Antibody variants against a bacterial cytoskeletal protein

The target is a polymer-forming cytoskeletal protein from bacteria. The site is a surface of beta strands and nearby loops, faced by the VH and VL domains of an antibody.

Target sequence: MADKQEGLSIIDKGFEMEGTLNVKGKLIICGTVRGTLIGDQVVTAPGSRVFAQANVREMIIRGYFEGDITACESLQILNTGHFLGKIICKNLTVEAGGRLNGGVTPLNSKDAHSPADTIIAAKGMNSGLQQTEDNTEETDPSKPG

Starting antibody: VH: QVQLQESGPGLVKPSETLSLTCTVSGFSVSYQWLHWVRQAPGKGLEWLGVIVNEDDAYYNTPFTSRLTISVDTSKNQFSLKLSSVTAADTAVYYCARTTISYFDHWGQGTLVTVSS VL: EIVLTQSPDFQSVTPKEKVTITCRASQSVSIQLHWYQQKPDQSPKLLIKHASQSVSGIPSRFSGSGSGTDFTLTINSLEAEDAATYYCQQGLTLPETFGQGTKLEIK

Backbone model:
């Protein structure tokens, strides 16, 4: 079964919640979320505020996110995105204008079931990025479990 | 109702492997940030490492060559193995969980003494 | 690694007085600074999360303030049961780090 056939969930502007979200499919956050976020593909909108421990496959940050993220495929901080906290991910992209403050740690690809490496070069890192060098990883065999 | 409980031998000989298990109830070990922290007698708290996503462990720099943290989801447990111990590894060992960067729950702690 | 320096290391205090403990981070941790109380032979207990947020079950005499690099834990009207060691902890970056501790004793 393809997981991309799951529904779409939206936390709209003006909505505030605190708790544990475990969401299949795509989740769009326009409001305020606090707590634990377990998801597949998560996108935050400009003006959103998220204070969470997140475990996702992919995340795109266009609003304010503070907390901890584990993203097993990718994390993107777009031009309006502002992230504060800890990141563990396979692929990280920060667009010009995006802000990142905190620690970045490469996902341990030898212990993770990530399907691929993606080489994405991003510029515009004026936000005091704490360095973590990911360029020395070898490509592991492409045999997912 | 969330609980964490350390278990394992209280005495370990030098050069051997210290092995501890944390049994968890009230939540699943899946998708959690699960930590080991220790405290030598009369000293402060020292973070050892964390495991996330069952297979992703990250260790404090002094321990990267000796420390393994693992999860057993079928038993709802996570474990610590610290190899090649010396007297300097004598401490109370805590398992703990974080939520949004703070430690919200701790085990009771277990004293491990490294002595001949 | 972010180093947290607490002050004072030790303080002998009189009940009912106001006590302040400071924690200084070697670089900004925004509001991801947390306070714990540890009594002898016990595990640490969370007092204040995210610099200033209250924790359920913690007496209201405990409060926190600050952001960035400078943080304060305040005990407003100290009780005898507050004799303990207090730690700050940052969670902005790995490795997680703790301050060296502040031990409070009752006169």
């Amino acid at each position: 079964m393809a997981d991309k056939q799951e529904g779409l969930s939206i936390i709209d502007k003006g909505f505030e919640m605190e708790g544990t979200l475990n969401v299949k499919g795509k989740l769009i956050i326009c409001g305020t979320v606090r707590g634990t976020l377990i998801g597949d593909q998560v996108v935050t909108a400009p003006g959103s505020r998220v204070f969470a421990q997140a475990n996702v496959r992919e995340m795109i940050i266009r609003g304010y996110f503070e907390g901890d993220i584990t993203a097993c495929e990718s994390l993107q901080i777009l031009n309006t995105g502002h992230f504060l906290g800890k990141i563990i991910c396979k692929n990280l992209t920060v667009e010009a204008g995006g802000r990142l403050n905190g620690g970045v740690t490469p996902l341990n690809s030898k212990d993770a079931h990530s399907p691929a490496d993606t080489i994405i070069a991003a510029k515009g890192m004026n936000s005091g990025l704490q360095q973590t060098e990911d360029n020395t990883e070898e490509t592991d065999p492409s045999k997912p479990g | 109702q969330v609980q964490l409980q350390e278990s394992g031998p209280g005495l370990v000989k030098p050069s051997e492997t210290l092995s501890l298990t944390c049994t968890v109830s009230g939540f699943s070990v899946s998708y959690q940030w699960l930590h080991w922290v220790r405290q030598a007698p009369g000293k402060g708290l020292e973070w050892l490492g964390v495991i996330v996503n069952e297979d992703d462990a990250y260790y404090n720099t002094p321990f990267t060559s000796r420390l393994t943290i693992s999860v057993d989801t079928s038993k709802n447990q996570f474990s610590l193995k610290l190899s090649s111990v010396t007297a300097a590894d004598t401490a109370v060992y805590y398992c703990a969980r974080t939520t949004i960067s703070y430690f919200d729950h701790w085990g009771q702690g277990t004293l491990v003494t490294v002595s001949s | 690694e972010i180093v947290l320096t607490q002050s004072p290391d030790f303080q002998s205090v009189t009940p009912k007085e106001k006590v302040t403990i400071t924690c200084r981070a070697s670089q900004s941790v925004s509001i991801q600074l947390h306070w714990y109380q540890q009594k002898p032979d016990q595990s640490p207990k969370l007092l204040i999360k995210h610099a200033s947020q209250s924790v359920s079950g913690i007496p209201s005499r405990f409060s926190g303030s600050g952001s960035g690099t400078d943080f304060t834990l305040t005990i407003n009207s100290l009780e005898a049961e507050d004799a303990a060691t207090y730690y700050c902890q940052q969670g902005l970056t790995l490795p997680e780090t703790f301050g060296q501790g502040t031990k409070l004793e009752i006169k």

All structures and outcomes here are computed predictions about the interface, not measurements. Numbering is sequential along each chain. Antibody residues are marked VH or VL, and unmarked residues belong to the target.

At the start, VH Trp33 lies across Gln53, Asp68, Lys86 and Ile88, while VL Glu96 forms a salt bridge with Lys86. Each variant is compared with its parent, the best design so far.

What happens on changing VH valine 52 to phenylalanine and VL leucine 92 to lysine? Predicted affinity decreases sharply. VH Val52 grazes Thr70 and Ile88, and VL Leu92 rests on Leu84, Gly85 and Gly102. The variant cannot be placed reliably, so added bulk and a misplaced charge are only possible causes.

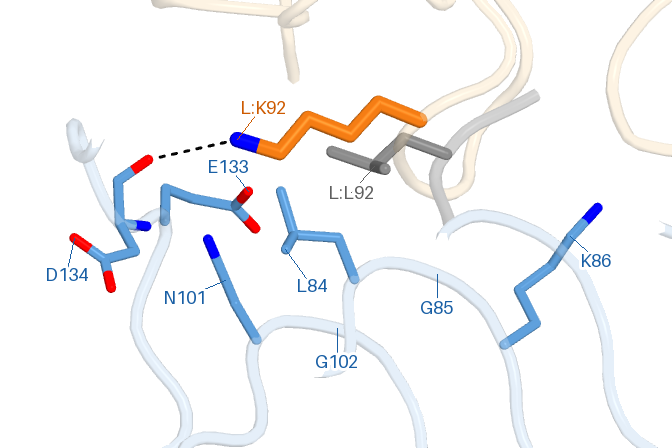
VL leucine 92 (gray) to lysine (orange), with target Leu84, Gly85 and Gly102 in blue. Each close-up shows one of several predicted models, with close polar atoms joined by dashes; the text counts only contacts that most of the models share.

How do VH aspartate 56 to arginine and VH serine 101 to phenylalanine fare? They come out far behind in the prediction. The parent's VH Asp56 skims the loop around Asn108, and the VH Ser101 backbone hydrogen-bonds to Asp68. No dependable structure emerges to show which substitution does the harm.

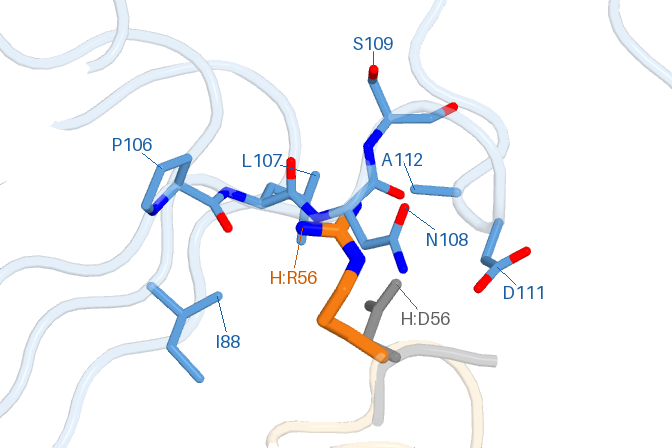
VH aspartate 56 to arginine, laid onto the parent's pose near Leu107, Asn108 and Asp111.

What about VH isoleucine 100 to phenylalanine with VL isoleucine 31 to arginine? Predicted affinity holds about level, and the parent stays. The antibody shifts, the ring reaches Phe51 as well as Ala52, and arginine turns a faint contact with Glu66 into a salt bridge. Extra contacts need not bring a net gain.

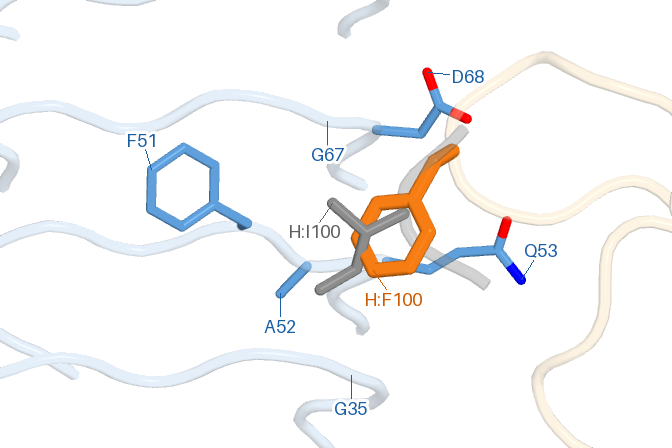
VH isoleucine 100 to phenylalanine, beside Phe51 and Ala52.

What follows from VH isoleucine 100 to alanine with VL threonine 93 to serine? The modelled interaction gets stronger, and this variant becomes the parent. Where isoleucine met Ala52, VH Ala100 sits against Glu66 and Gly67, its backbone hydrogen-bonding to Asp68. VL Ser93 remains marginal, while VL Ser30 and VL Gln32 gain hydrogen bonds to Asn101 as the antibody resettles. Alanine may let the loop approach more closely, though neither substitution is tested alone.

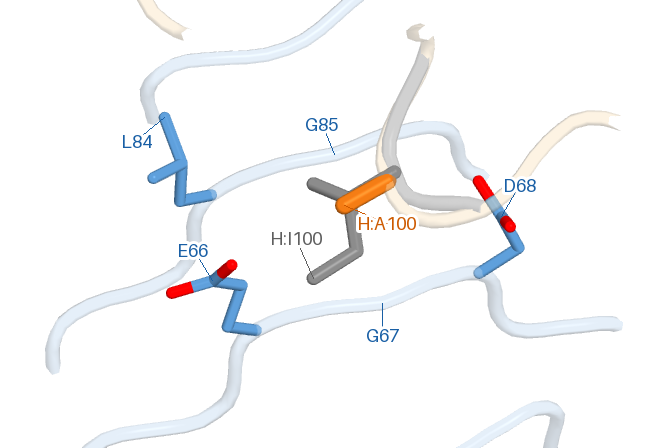
VH isoleucine 100 to alanine near Glu66, Gly67 and Asp68, with the old antibody laid onto the new pose.

How does VH aspartate 56 to lysine combine with VL leucine 94 to methionine? Predicted affinity increases, and both are carried forward. VH Lys56 hydrogen-bonds to the Ser109 backbone, where aspartate had no lasting partner. VL Met94 leans on Ala112, whereas leucine only brushed Lys86 and Thr105. Either long side chain may help by reaching this target loop.

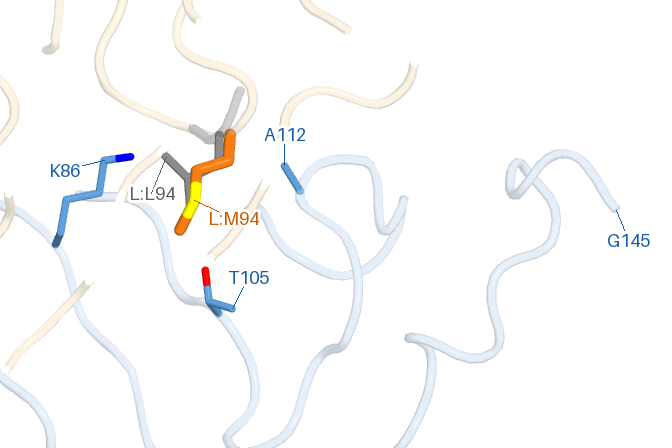
VL leucine 94 to methionine, with Lys86, Thr105 and Ala112.

What comes of VH tryptophan 33 to leucine and VL leucine 92 to serine? The variant is predicted to bind far worse, and its placement is uncertain. In the parent, VH Trp33 covers Asp68, Lys86 and Ile88, and VL Leu92 covers Gly102, Gly103 and Ile120. Shrinking both probably removes useful nonpolar surface.

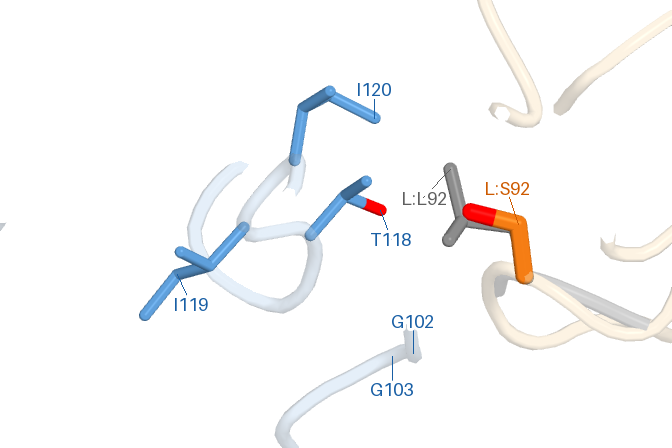
VL leucine 92 to serine, laid onto the parent's pose near Gly102, Gly103 and Ile120.

What does VH glutamine 32 to tyrosine do? The modelled interaction gets much weaker. Glutamine only grazes Thr36 and Gln53. Tyrosine presses against Gln53, but the antibody moves, losing hydrogen bonds from VH Asn53 to Thr70 and from the VH Thr98 backbone to Gln53. The ring may be too bulky here.

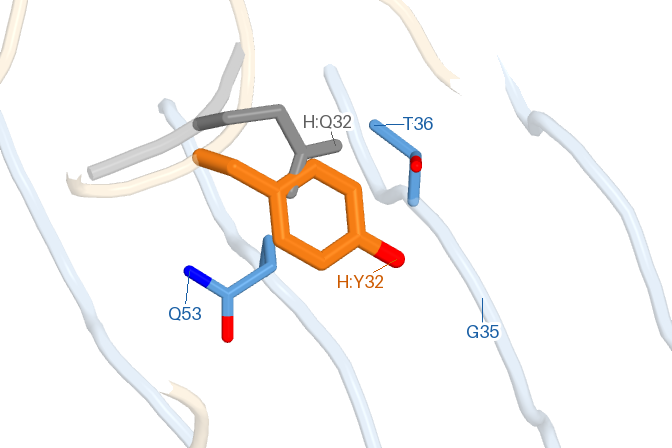
VH glutamine 32 to tyrosine, beside Thr36 and Gln53.

How does VH tyrosine 58 to threonine compare? Predicted binding is about unchanged, so tyrosine stays. Its contacts with Ile88, Thr105 and Ser109 give way to threonine's with Ala112. Gains elsewhere, including a salt bridge from VL Lys49 to Glu66, may compensate.

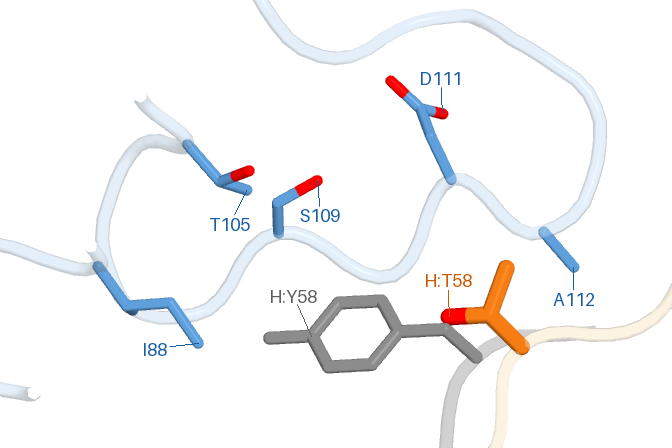
VH tyrosine 58 to threonine, with Ile88, Thr105 and Ala112.

What about VH asparagine 53 to alanine with VH threonine 98 to arginine? Predicted affinity decreases steeply. Alanine gives up the hydrogen bond to Thr70, and arginine exchanges a backbone bond to Gln53 for a salt bridge with Asp68. It also lies against Lys86, which loses its bond to VL Gly91, suggesting crowding around that lysine.

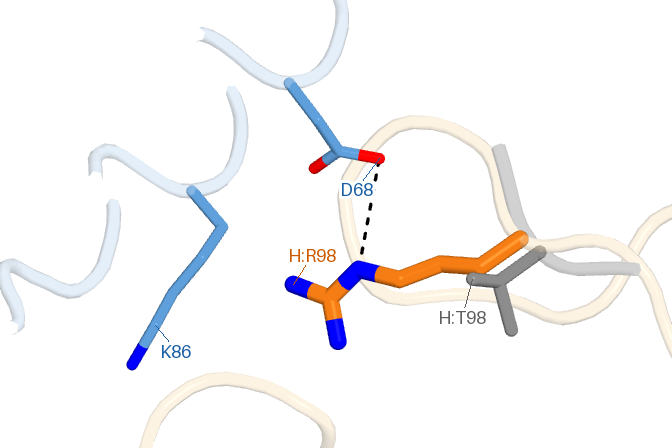
VH threonine 98 to arginine, beside Asp68 and Lys86.

How does VL isoleucine 31 to arginine fare alone? It comes out behind in the prediction. In this parent isoleucine rests on Leu84, while arginine merely skims Thr136, without its earlier bridge to Glu66. The lost hydrophobic contact is a likely cost.

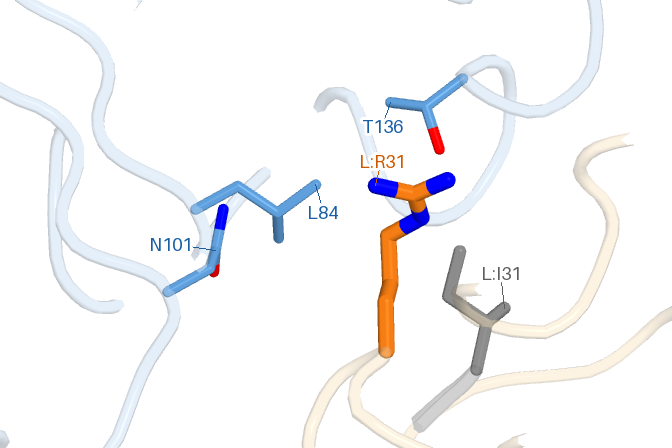
VL isoleucine 31 to arginine, with Leu84, Asn101 and Thr136.

What is the effect of VL histidine 50 to asparagine? The variant is predicted to bind worse. Both side chains meet Leu84, and other contacts are gained, so the contacts do not explain the decline.

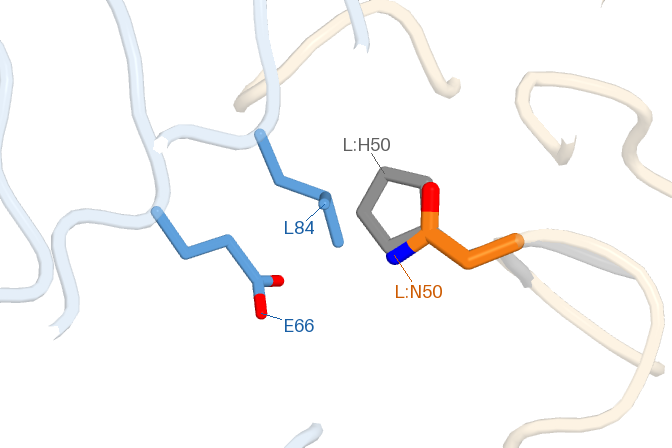
VL histidine 50 to asparagine near Glu66 and Leu84, with the old antibody laid onto the new pose.

What happens with VH serine 101 to tryptophan and VL serine 28 to leucine? The modelled interaction gets far weaker. VL position 28 stays clear of the target. Tryptophan touches Lys86 as serine did, but the antibody shifts and Lys86 loses its bonds to VL Gly91 and VL Glu96. The large ring plausibly disrupts this arrangement.

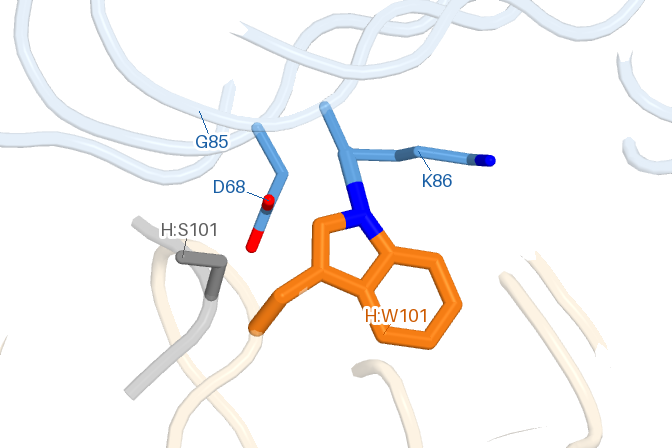
VH serine 101 to tryptophan, with Asp68, Gly85 and Lys86.

What does VL proline 95 to leucine bring? It comes out ahead in the prediction and is kept. Proline touched His113, whereas leucine has no stable target contact. However, VH Tyr59 now meets His113, the VL Ser93 backbone bonds to Lys86, and VL Met94 reaches Ile88 as VH Val52 and VH Tyr58 leave it. Removing proline's backbone constraint may let neighbouring residues fit better.

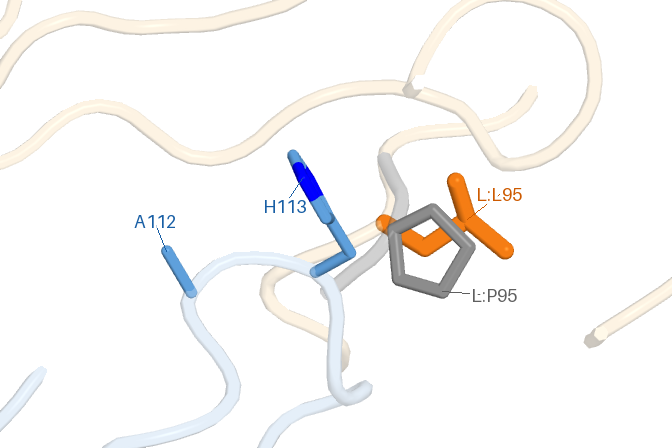
VL proline 95 to leucine, near Ala112 and His113.

How do VH alanine 100 to tyrosine and VL glutamate 96 to aspartate compare with the parent? Predicted affinity decreases greatly. Tyrosine adds contact with Phe51 but lacks alanine's backbone bond to Asp68. The shorter aspartate still pairs with Lys86, yet VL Gly91 loses its bond there. Either substitution could drive the accompanying shift in pose.

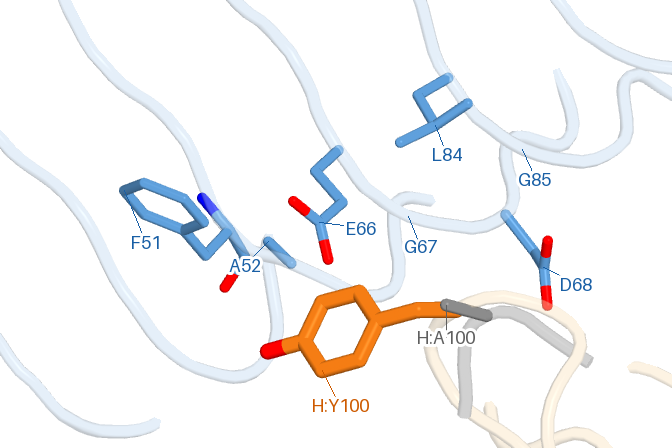
VH alanine 100 to tyrosine, with Phe51, Glu66, Gly67 and Asp68.

What follows from VH tyrosine 31 to threonine? The modelled interaction gets weaker. Tyrosine spans Thr36, Ile38 and Asn55, while threonine reaches only Thr36. This patch seems to suit a broad side chain.

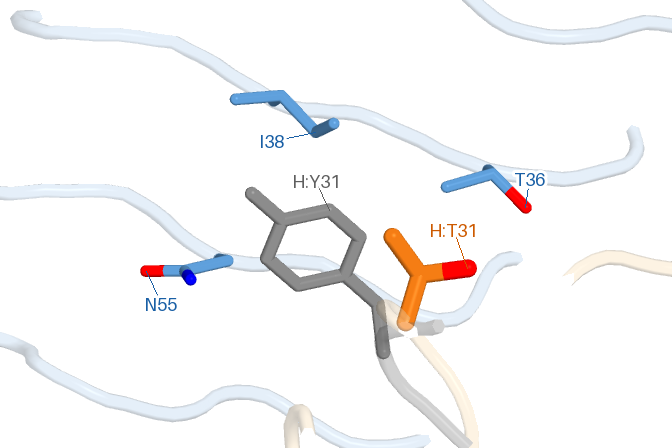
VH tyrosine 31 to threonine, beside Thr36, Ile38 and Asn55.

What about VH tyrosine 58 to histidine? The prediction is roughly a tie, and the parent stays. Histidine keeps the contact with Ala112 but drops Thr105. Like threonine's result, this suggests a tolerant position.

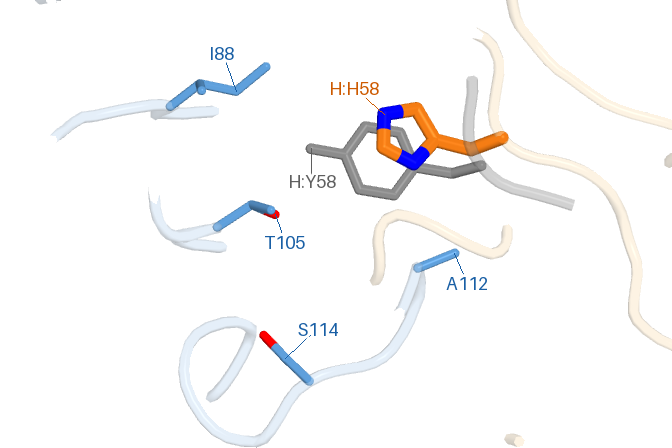
VH tyrosine 58 to histidine, with Ile88, Thr105 and Ala112.

What comes of VH glutamine 32 to histidine with VH tryptophan 33 to alanine? The variant is predicted to bind much worse and has no trustworthy pose. Alanine could hardly replace the ring over Asp68, Lys86 and Ile88, but VH position 32 is also sensitive, so both may contribute.

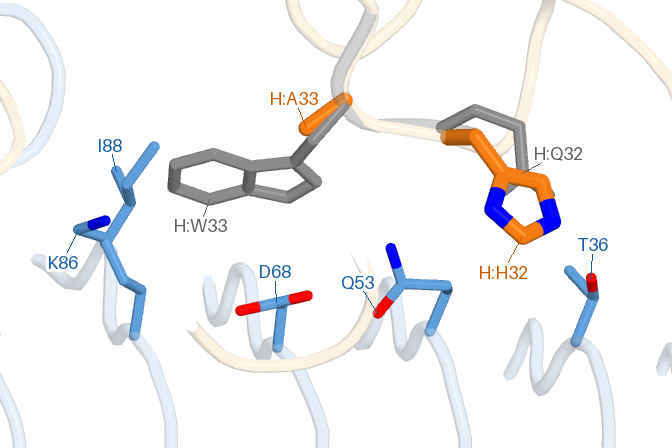
VH tryptophan 33 to alanine and VH glutamine 32 to histidine, laid onto the parent's pose near Gln53, Asp68, Lys86 and Ile88.

The best design carries VH Lys56, VH Ala100, VL Ser93, VL Met94 and VL Leu95. It is predicted to bind far better than the start, with a confidently modelled interface.

Its sequence: VH: QVQLQESGPGLVKPSETLSLTCTVSGFSVSYQWLHWVRQAPGKGLEWLGVIVNEDKAYYNTPFTSRLTISVDTSKNQFSLKLSSVTAADTAVYYCARTTASYFDHWGQGTLVTVSS VL: EIVLTQSPDFQSVTPKEKVTITCRASQSVSIQLHWYQQKPDQSPKLLIKHASQSVSGIPSRFSGSGSGTDFTLTINSLEAEDAATYYCQQGLSMLETFGQGTKLEIK

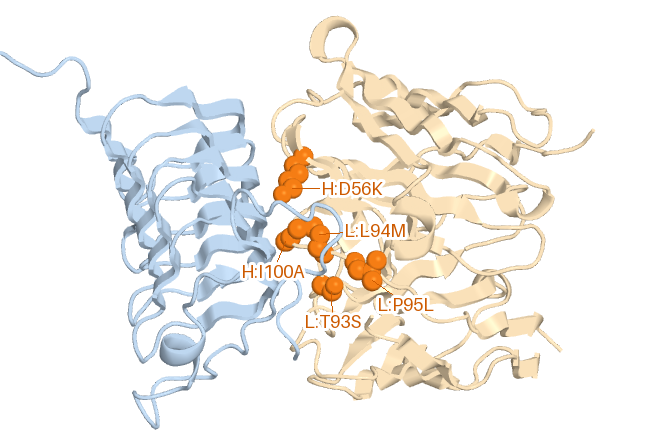
The final complex, with the target pale blue, the antibody pale orange and side chains that differ from the start as orange spheres.

The predictions favor an interface centred on Lys86, held by an acidic side chain at VL 96 and the backbones of VL Gly91 and VL Ser93. They favor broad aromatics at VH 31 and VH 33, and nonpolar side chains at VL 31, VL 92 and VL 94, facing Leu84, Gly102 and Ile88 respectively. Histidine is preferred to asparagine at VL 50, and leucine to proline at VL 95, while VH 58 tolerates smaller residues. A small residue at VH 100 and lysine at VH 56 also look suitable, although these, like VH 33, VL 92, VL 94 and VL 96, are varied only in pairs.

The predictions argue against tyrosine at VH 32 and, less directly, against bulk at VH 98 or VH 101. A new contact appears to be a poor trade when it costs the hydrogen bonds around Lys86 or Thr70.